User: The target is U-scoloptoxin(16)-Sm1a from Scolopendra morsitans: VEAGGRKHKHQEVCIGSDGKGHQLNQFWYDNGNCRRFYCYKDEDGLVIEQTTNCELAVAENDCRIKPGKAGRYPDCCPSVECPQESKAS

The starting antibody Fv is: VH: EVQLVESGGGLVQPGGSLRLSCAASGFSFRHYFMNWVRQAPGKGLEWVGQIKAKELGYTTHYAESVKGRFTISRDDSKNSLYLQMNSLKTEDTAVYYCARLENAPGSEVQYWGQGTTVTVSS VL: DIVMTQTPLSLSVTPGQPASISCKSSQSLLAVDGINWLNWVLQKPGQSPQRLIYEASNRASGVPDRFSGSGSGTDFTLKISRVEAEDVGVYYCMQSYNPFTFGQGTKLEIK

Predicted structure:
């Protein structure tokens, strides 16, 4: 039989790296490692879990690398902090 | 503060083309999926389409009413979202909003621009 | 596309009285994670839309507790326990299950 059985039915699920089921086309998060996951079906009907990690932060001159805030991706990622205030202050 | 500012609206004839822009600030634009939503005069809101983030190949999805005529793109280095509209029809007349409509558990806030007006008439 | 149908499309309410808006979806919005991906959005006159309710029943920050959302699957309701003048505008239900669709909107007016 052809691949016609790949149609979206009542519920579609992605078994994440945490061992739990996750809904397609929705985000879920690993806050401990500051990662975001997104589950979707590709063109061939395969369920894919895309993992997004923080990008490396690169500081220049008066900039510095600031640690991420508590929370979920991307707020928990490190960032570059540069002086940007008015000279009047 | 998160700001989304649309521009590029105007008057265009049926069959014409127009390119809208949205300047984003106050958040890490490159990490978010971005959306266009429109509202025809005196009518309700209509989702137009979405562009995903870089790690998902910037893939796009469109409402059926605009498929094949509209193209969404983004330039993360400029924190900008774009909507290329071709083969415009009078029913495309609307205010066009740039929106961050985060679809994640516990996300309570949406961000919308002020909108830019597109008028398609002879 | 998931079709969202709102009733009524227009509502005229005496201040202090309750209001109720119904929203039906063409397919279930109840996900495997137990979340109903249904939102209520308010567009006040001359303003951009703002989310009032997410996940069918959770109020967004700053939204008064006179607003409540309920329902699951395909049938959802927004209730305003006591309508105030500041509540005028157009209310939309919006599915965020895949990817987004809006209902037709319900215009709320004070009579």
């Amino acid at each position: 039989v052809e691949a016609g059985g790949r149609k979206h039915k009542h519920q579609e699920v992605c078994i994440g790296s945490d061992g739990k089921g996750h809904q397609l086309n929705q985000f879920w998060y690993d806050n401990g490692n500051c990662r975001r996951f997104y589950c979707y079906k590709d063109e061939d009907g395969l369920v894919i879990e895309q993992t997004t990690n923080c990008e490396l932060a690169v500081a220049e001159n008066d900039c510095r690398i600031k640690p991420g805030k508590a929370g979920r991706y991307p707020d928990c990622c490190p960032s570059v902090e540069c002086p940007q205030e008015s000279k009047a202050s | 503060e998160v700001q989304l500012v649309e521009s590029g609206g105007g008057l265009v004839q049926p069959g014409g083309s127009l390119r809208l822009s949205c300047a984003a600030s106050g958040f890490s634009f490159r990490h978010y999926f971005m959306n266009w939503v429109r509202q025809a005069p005196g009518k309700g809101l209509e989702w137009v389409g979405q562009i995903k983030a870089k790690e998902l190949g910037y893939t796009t999805h469109y409402a059926e009413s605009v498929k094949g005529r509209f193209t969404i793109s983004r330039d993360d280095s400029k924190n900008s979202l774009y909507l290329q509209m071709n083969s415009l029809k009078t029913e495309d007349t609307a205010v066009y909003y740039c929106a961050r409509l985060e679809n994640a558990p516990g996300s309570e806030v949406q961000y919308w621009g002020q909108g830019t007006t597109v008028t398609v008439s002879s | 596309d998931i079709v969202m149908t709102q009733t009524p499309l227009s509502l005229s309410v005496t201040p202090g009285q309750p209001a109720s808006i119904s929203c039906k979806s063409s397919q279930s919005l109840l996900a495997v994670d137990g979340i109903n991906w249904l939102n209520w959005v308010l567009q006040k006159p001359g303003q951009s839309p703002q989310r009032l309710i997410y996940e069918a029943s959770n109020r967004a920050s700053g939204v008064p507790d006179r607003f409540s959302g309920s329902g699951s699957g395909t049938d959802f309701t927004l209730k305003i326990s006591r309508v105030e003048a500041e509540d005028v505008g157009v209310y939309y239900c919006m599915q965020s299950y895949n990817p987004f669709t809006f209902g037709q909107g319900t215009k709320l007016e004070i009579k």

Where do they meet?

Advisor: The heavy chain (HC) covers target strand residues Phe27, Tyr29, Arg36 and Tyr38, reaching Arg72 through Pro74. The light chain (LC) sits around target Gln23, Asn25 and Gln26. Numbering is sequential along each chain. All structures and outcomes here are computed predictions, not measurements.

User: Taking the best design so far as the template, what does LC N98E do?

Advisor: Predicted affinity is essentially unchanged. In CDR-L3, Asn98 hydrogen-bonds to target Asn25, while glutamate finds no lasting partner. New contacts between HC Ser28 and target Ser89 may compensate. The template stays.

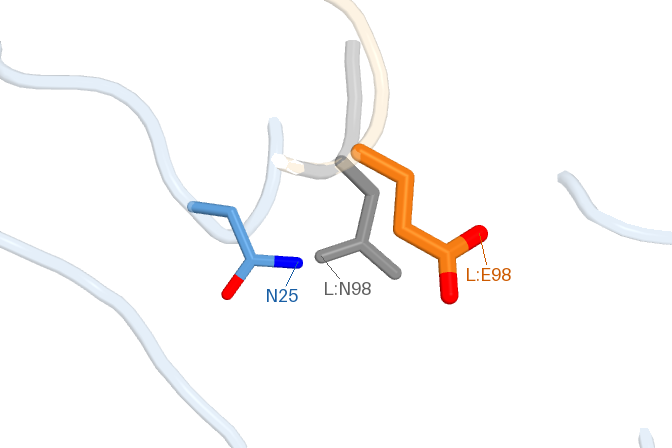
LC N98E beside target Asn25, with the old side chain gray, the new one orange and the target blue. The close-ups each come from a single predicted structure, whose polar contacts are dashed; the text counts only contacts that most of the models share.

User: What about HC H31F/F33Y/A104S with LC A31Q?

Advisor: This variant underperforms badly in silico and is dropped. In the template, HC His31 contacts target Arg36, Tyr73 and Pro74, HC Phe33 and Ala104 share target Phe27, and LC Ala31 meets target Gln23. The variant cannot be placed reliably, and no single mutation can be blamed.

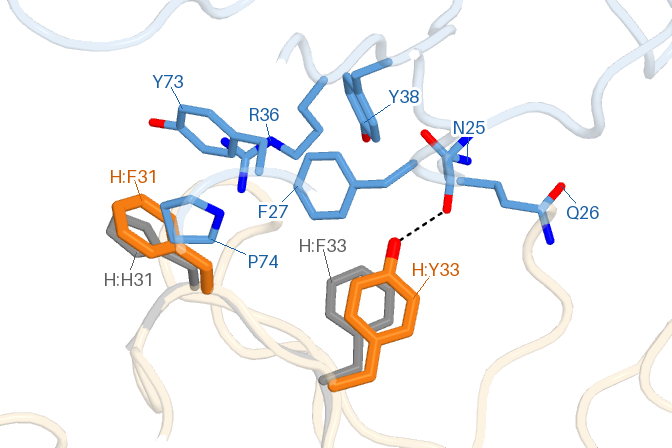
HC H31F/F33Y near target Phe27, Arg36, Tyr38 and Tyr73, with the old binder overlaid on the new pose.

User: And HC F33H alone?

Advisor: Predicted affinity decreases, so Phe33 stays. This CDR-H1 ring rests against target Phe27 and Tyr38. Smaller, more polar histidine probably suits that aromatic patch less well, though its placement is uncertain.

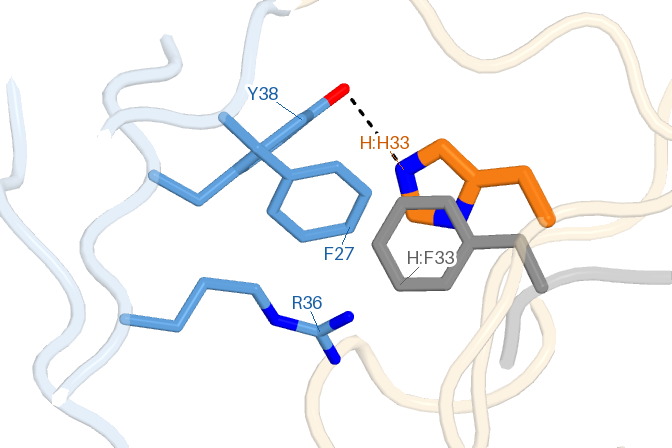
HC F33H with target Phe27, Arg36 and Tyr38.

User: How does LC L30S fare?

Advisor: It roughly ties with the template in silico and is not kept. This CDR-L1 position only grazes the target, at Gln11 before and Gln23 after, which may explain its tolerance.

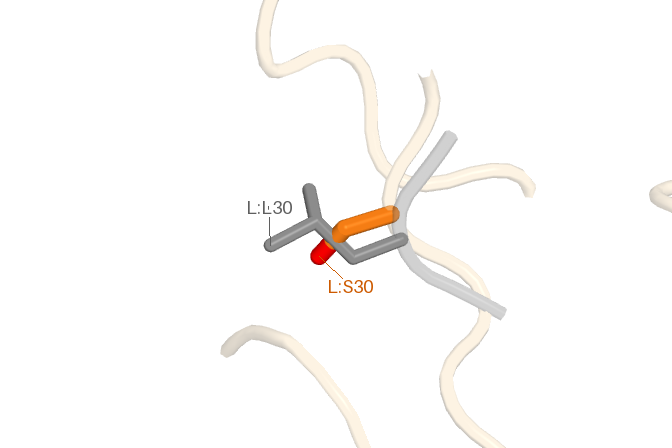
LC L30S, with no target residue near enough to draw.

User: What happens with LC W37Y?

Advisor: Predicted affinity increases sharply, and this becomes the template. Both rings lie against target Gln26 from CDR-L1. With tyrosine, HC Ala104 gains a backbone hydrogen bond to that glutamine, and LC Asn98 settles against target Asn25. The smaller ring may let neighboring loops fit more closely.

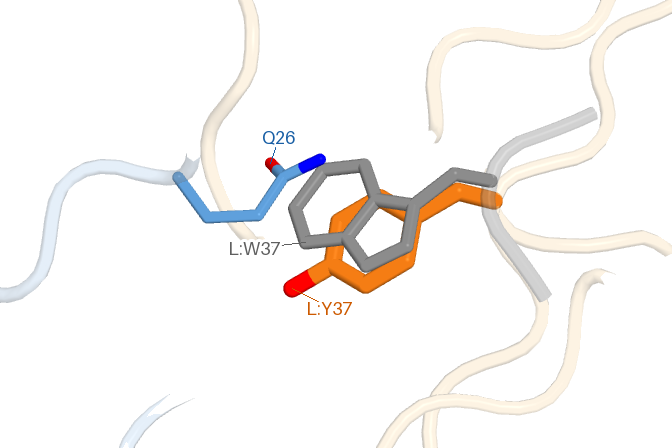
LC W37Y beside target Gln26.

User: And HC K52A/L56I/S107D with LC Y37L?

Advisor: The combination underperforms in silico and is set aside. In CDR-H2, Ala52 loses lysine's contact with target Tyr38, while Ile56 keeps leucine's partners. In CDR-H3, Asp107 turns a hydrogen bond with target Arg72 into a salt bridge. LC Leu37 still touches target Gln26, but HC Ala104's bond to it disappears. The individual effects cannot be separated.

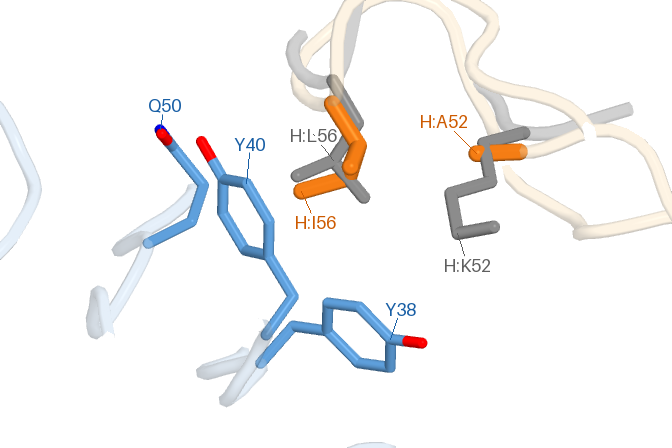
HC K52A/L56I with target Tyr38, Tyr40 and Gln50.

User: What about HC F33V/N103H/A104F with LC Y37L?

Advisor: Predicted affinity decreases steeply, so the template stands. All four original residues engage target Gln26 or Phe27, with HC Asn103 pairing backbone to backbone with the latter. Reshaping them together may spoil that fit, but there is no dependable pose to show how.

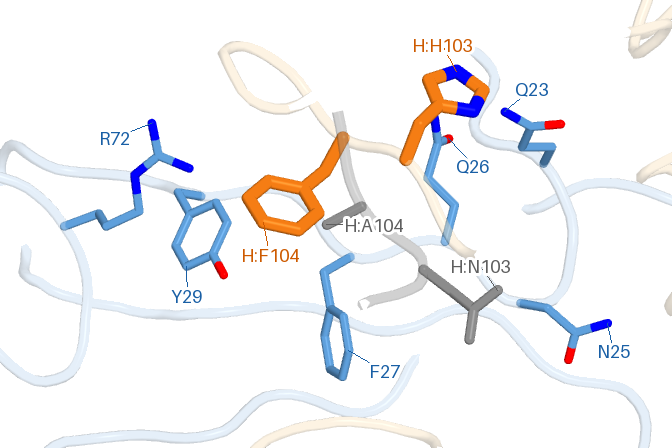
HC N103H/A104F near target Gln26, Phe27, Tyr29 and Arg72.

User: And HC K52A/G57S with LC N58K/P99F?

Advisor: It slightly outperforms the template in silico and replaces it. In CDR-L3, Phe99 reaches target Asn25, where proline has no stable contact. HC Ala52 gives up target Tyr38, while HC position 57 and LC position 58 have no regular partner before or after. Elsewhere, HC Glu102 gains target Phe27 and Tyr29, though backbone bonds to target Gln23 and Gln26 go. This variant alone cannot assign credit.

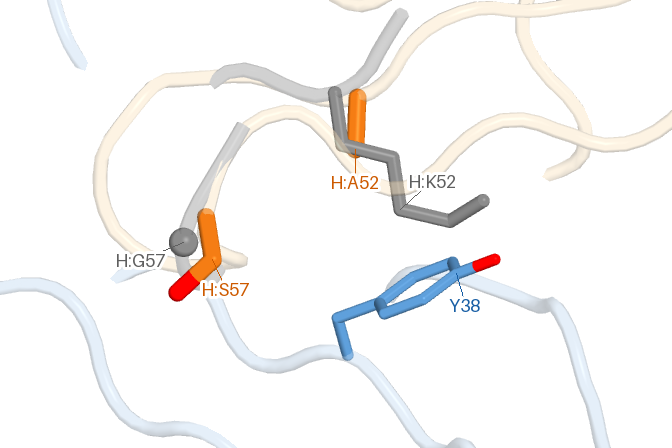
HC K52A/G57S near target Tyr38.

User: What does HC E55D do?

Advisor: Predicted affinity increases slightly, and the mutation carries forward. The shorter CDR-H2 acid keeps the salt bridge to target Arg36 and hydrogen bond to target Thr52, but leaves target Gln50. LC Tyr97 gains a hydrogen bond to target Gln11. Aspartate may hold the same polar partners with less flexibility.

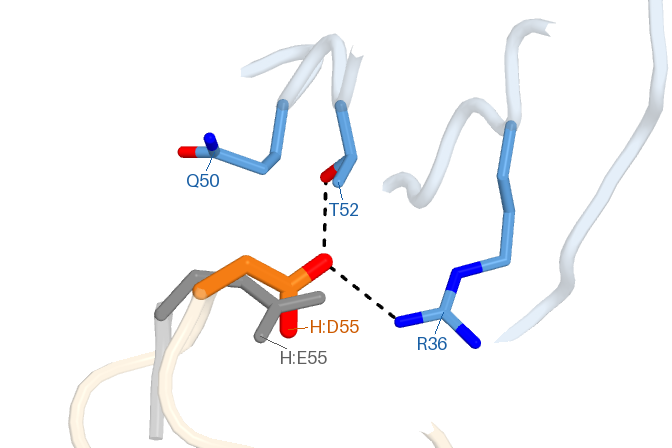
HC E55D with target Arg36, Gln50 and Thr52.

User: And LC D33N?

Advisor: Predicted affinity holds level, leaving the template in place. This CDR-L1 aspartate skims target Gly21 and Gln26, and asparagine only the former, so the charge seems unimportant.

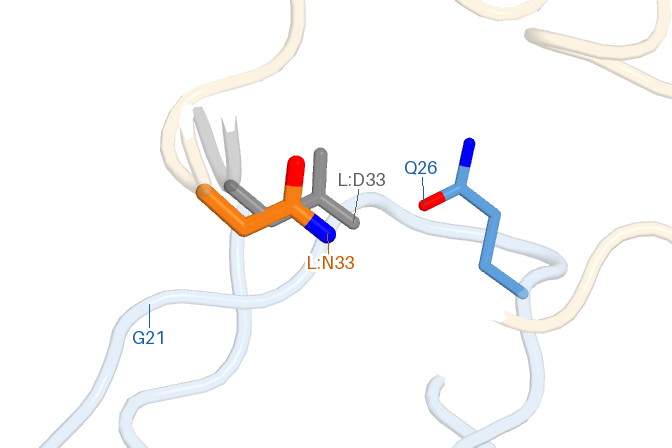
LC D33N near target Gly21 and Gln26.

User: How about HC R30G?

Advisor: It underperforms in silico, so Arg30 remains. Glycine removes the CDR-H1 salt bridge to target Glu55, and backbone bonds to target Arg72 and Gln26 also vanish. Losing the charge pair is the likely cost, perhaps along with a looser loop.

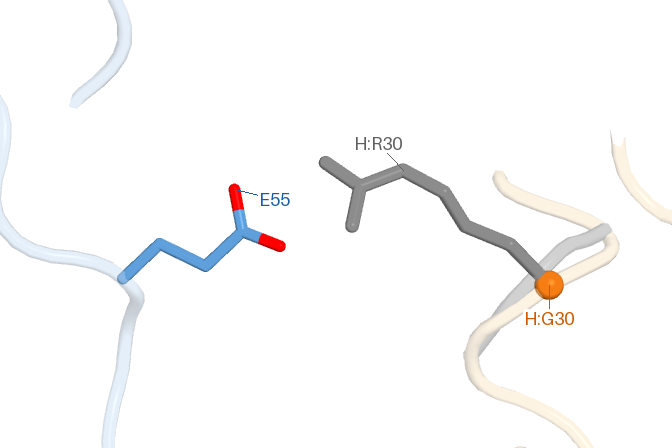
HC R30G beside target Glu55.

User: What does the reversion LC F99P show?

Advisor: Predicted affinity decreases, and Phe99 is retained. Proline loses the contact with target Asn25, and nearby LC Tyr97 loses hydrogen bonds to target Gln11 and Gln26. This isolates one mutation from the earlier group and suggests that the ring helps seat CDR-L3.

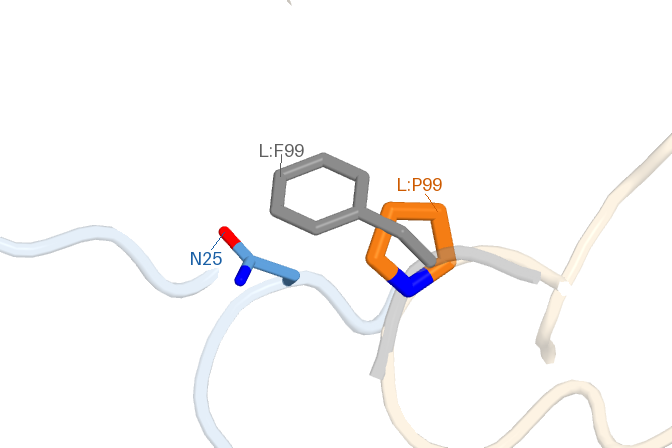
LC F99P beside target Asn25.

User: And HC E102V?

Advisor: The variant performs comparably in silico and is not adopted. In CDR-H3, glutamate lies against target Phe27 and Tyr29 and hydrogen-bonds to the latter. Valine keeps none of this, so the contacts do not explain the tie.

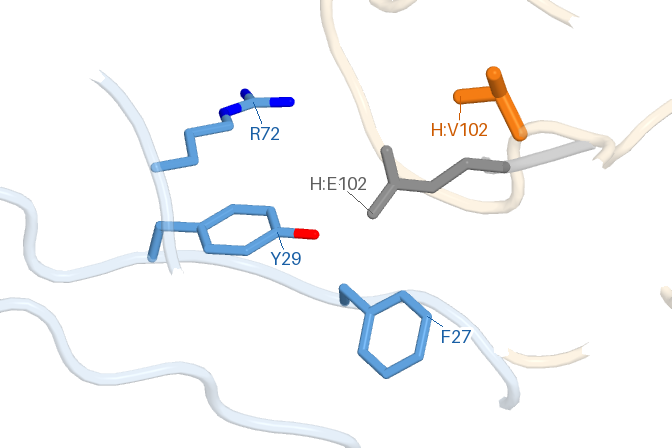
HC E102V with target Phe27, Tyr29 and Arg72.

User: What about HC A104I?

Advisor: Isoleucine underperforms alanine in silico and is discarded. It keeps target Phe27 and Tyr29 and adds Arg72, but its CDR-H3 neighbors lose hydrogen bonds: Asn103 to the backbone of target Asn25 and Phe27, and Pro105 to target Arg72. The branched bulk probably displaces the loop.

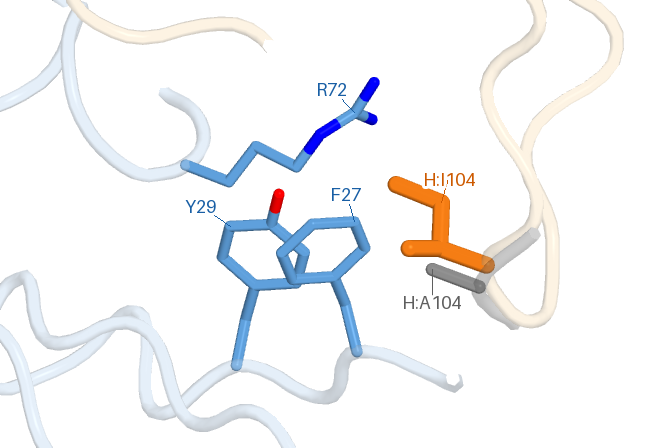
HC A104I with target Phe27, Tyr29 and Arg72.

User: Which design is best overall?

Advisor: The one carrying HC K52A/E55D/G57S and LC W37Y/N58K/P99F. It far outperforms the start in silico, with a confidently modelled interface.

Its sequence is: VH: EVQLVESGGGLVQPGGSLRLSCAASGFSFRHYFMNWVRQAPGKGLEWVGQIAAKDLSYTTHYAESVKGRFTISRDDSKNSLYLQMNSLKTEDTAVYYCARLENAPGSEVQYWGQGTTVTVSS VL: DIVMTQTPLSLSVTPGQPASISCKSSQSLLAVDGINYLNWVLQKPGQSPQRLIYEASKRASGVPDRFSGSGSGTDFTLKISRVEAEDVGVYYCMQSYNFFTFGQGTKLEIK

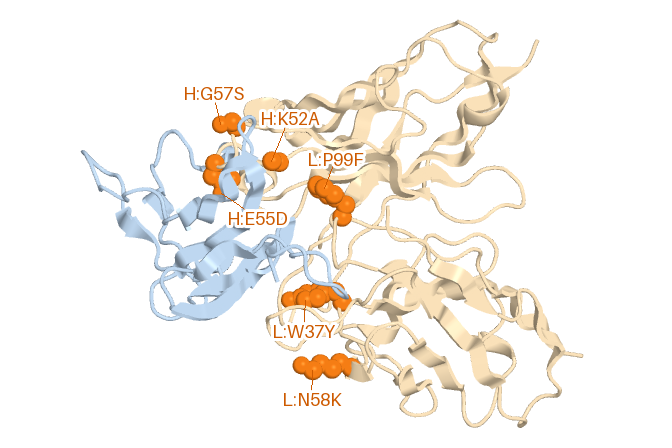
The final complex, with the target pale blue, the binder pale orange and side chains that differ from the start as orange spheres.

User: What does this target want from a binder?

Advisor: On the LC, the predictions favor aromatic rings against the target's amides: tyrosine rather than tryptophan at 37 for target Gln26, and phenylalanine rather than proline at 99 for target Asn25.

On the HC, they favor Phe33 against target Phe27 and Tyr38, and a small Ala104 that appears to let Asn103 bond to the target backbone. Complementary charges flank this patch, with HC Arg30 meeting target Glu55 and HC Asp55, narrowly preferred to glutamate, meeting target Arg36.

Peripheral LC positions 30 and 33 tolerate the polar replacements tried. The changes to avoid are histidine at HC 33, stripping the side chain from HC 30, and bulk at HC 104 that adds contact at the expense of backbone hydrogen bonds.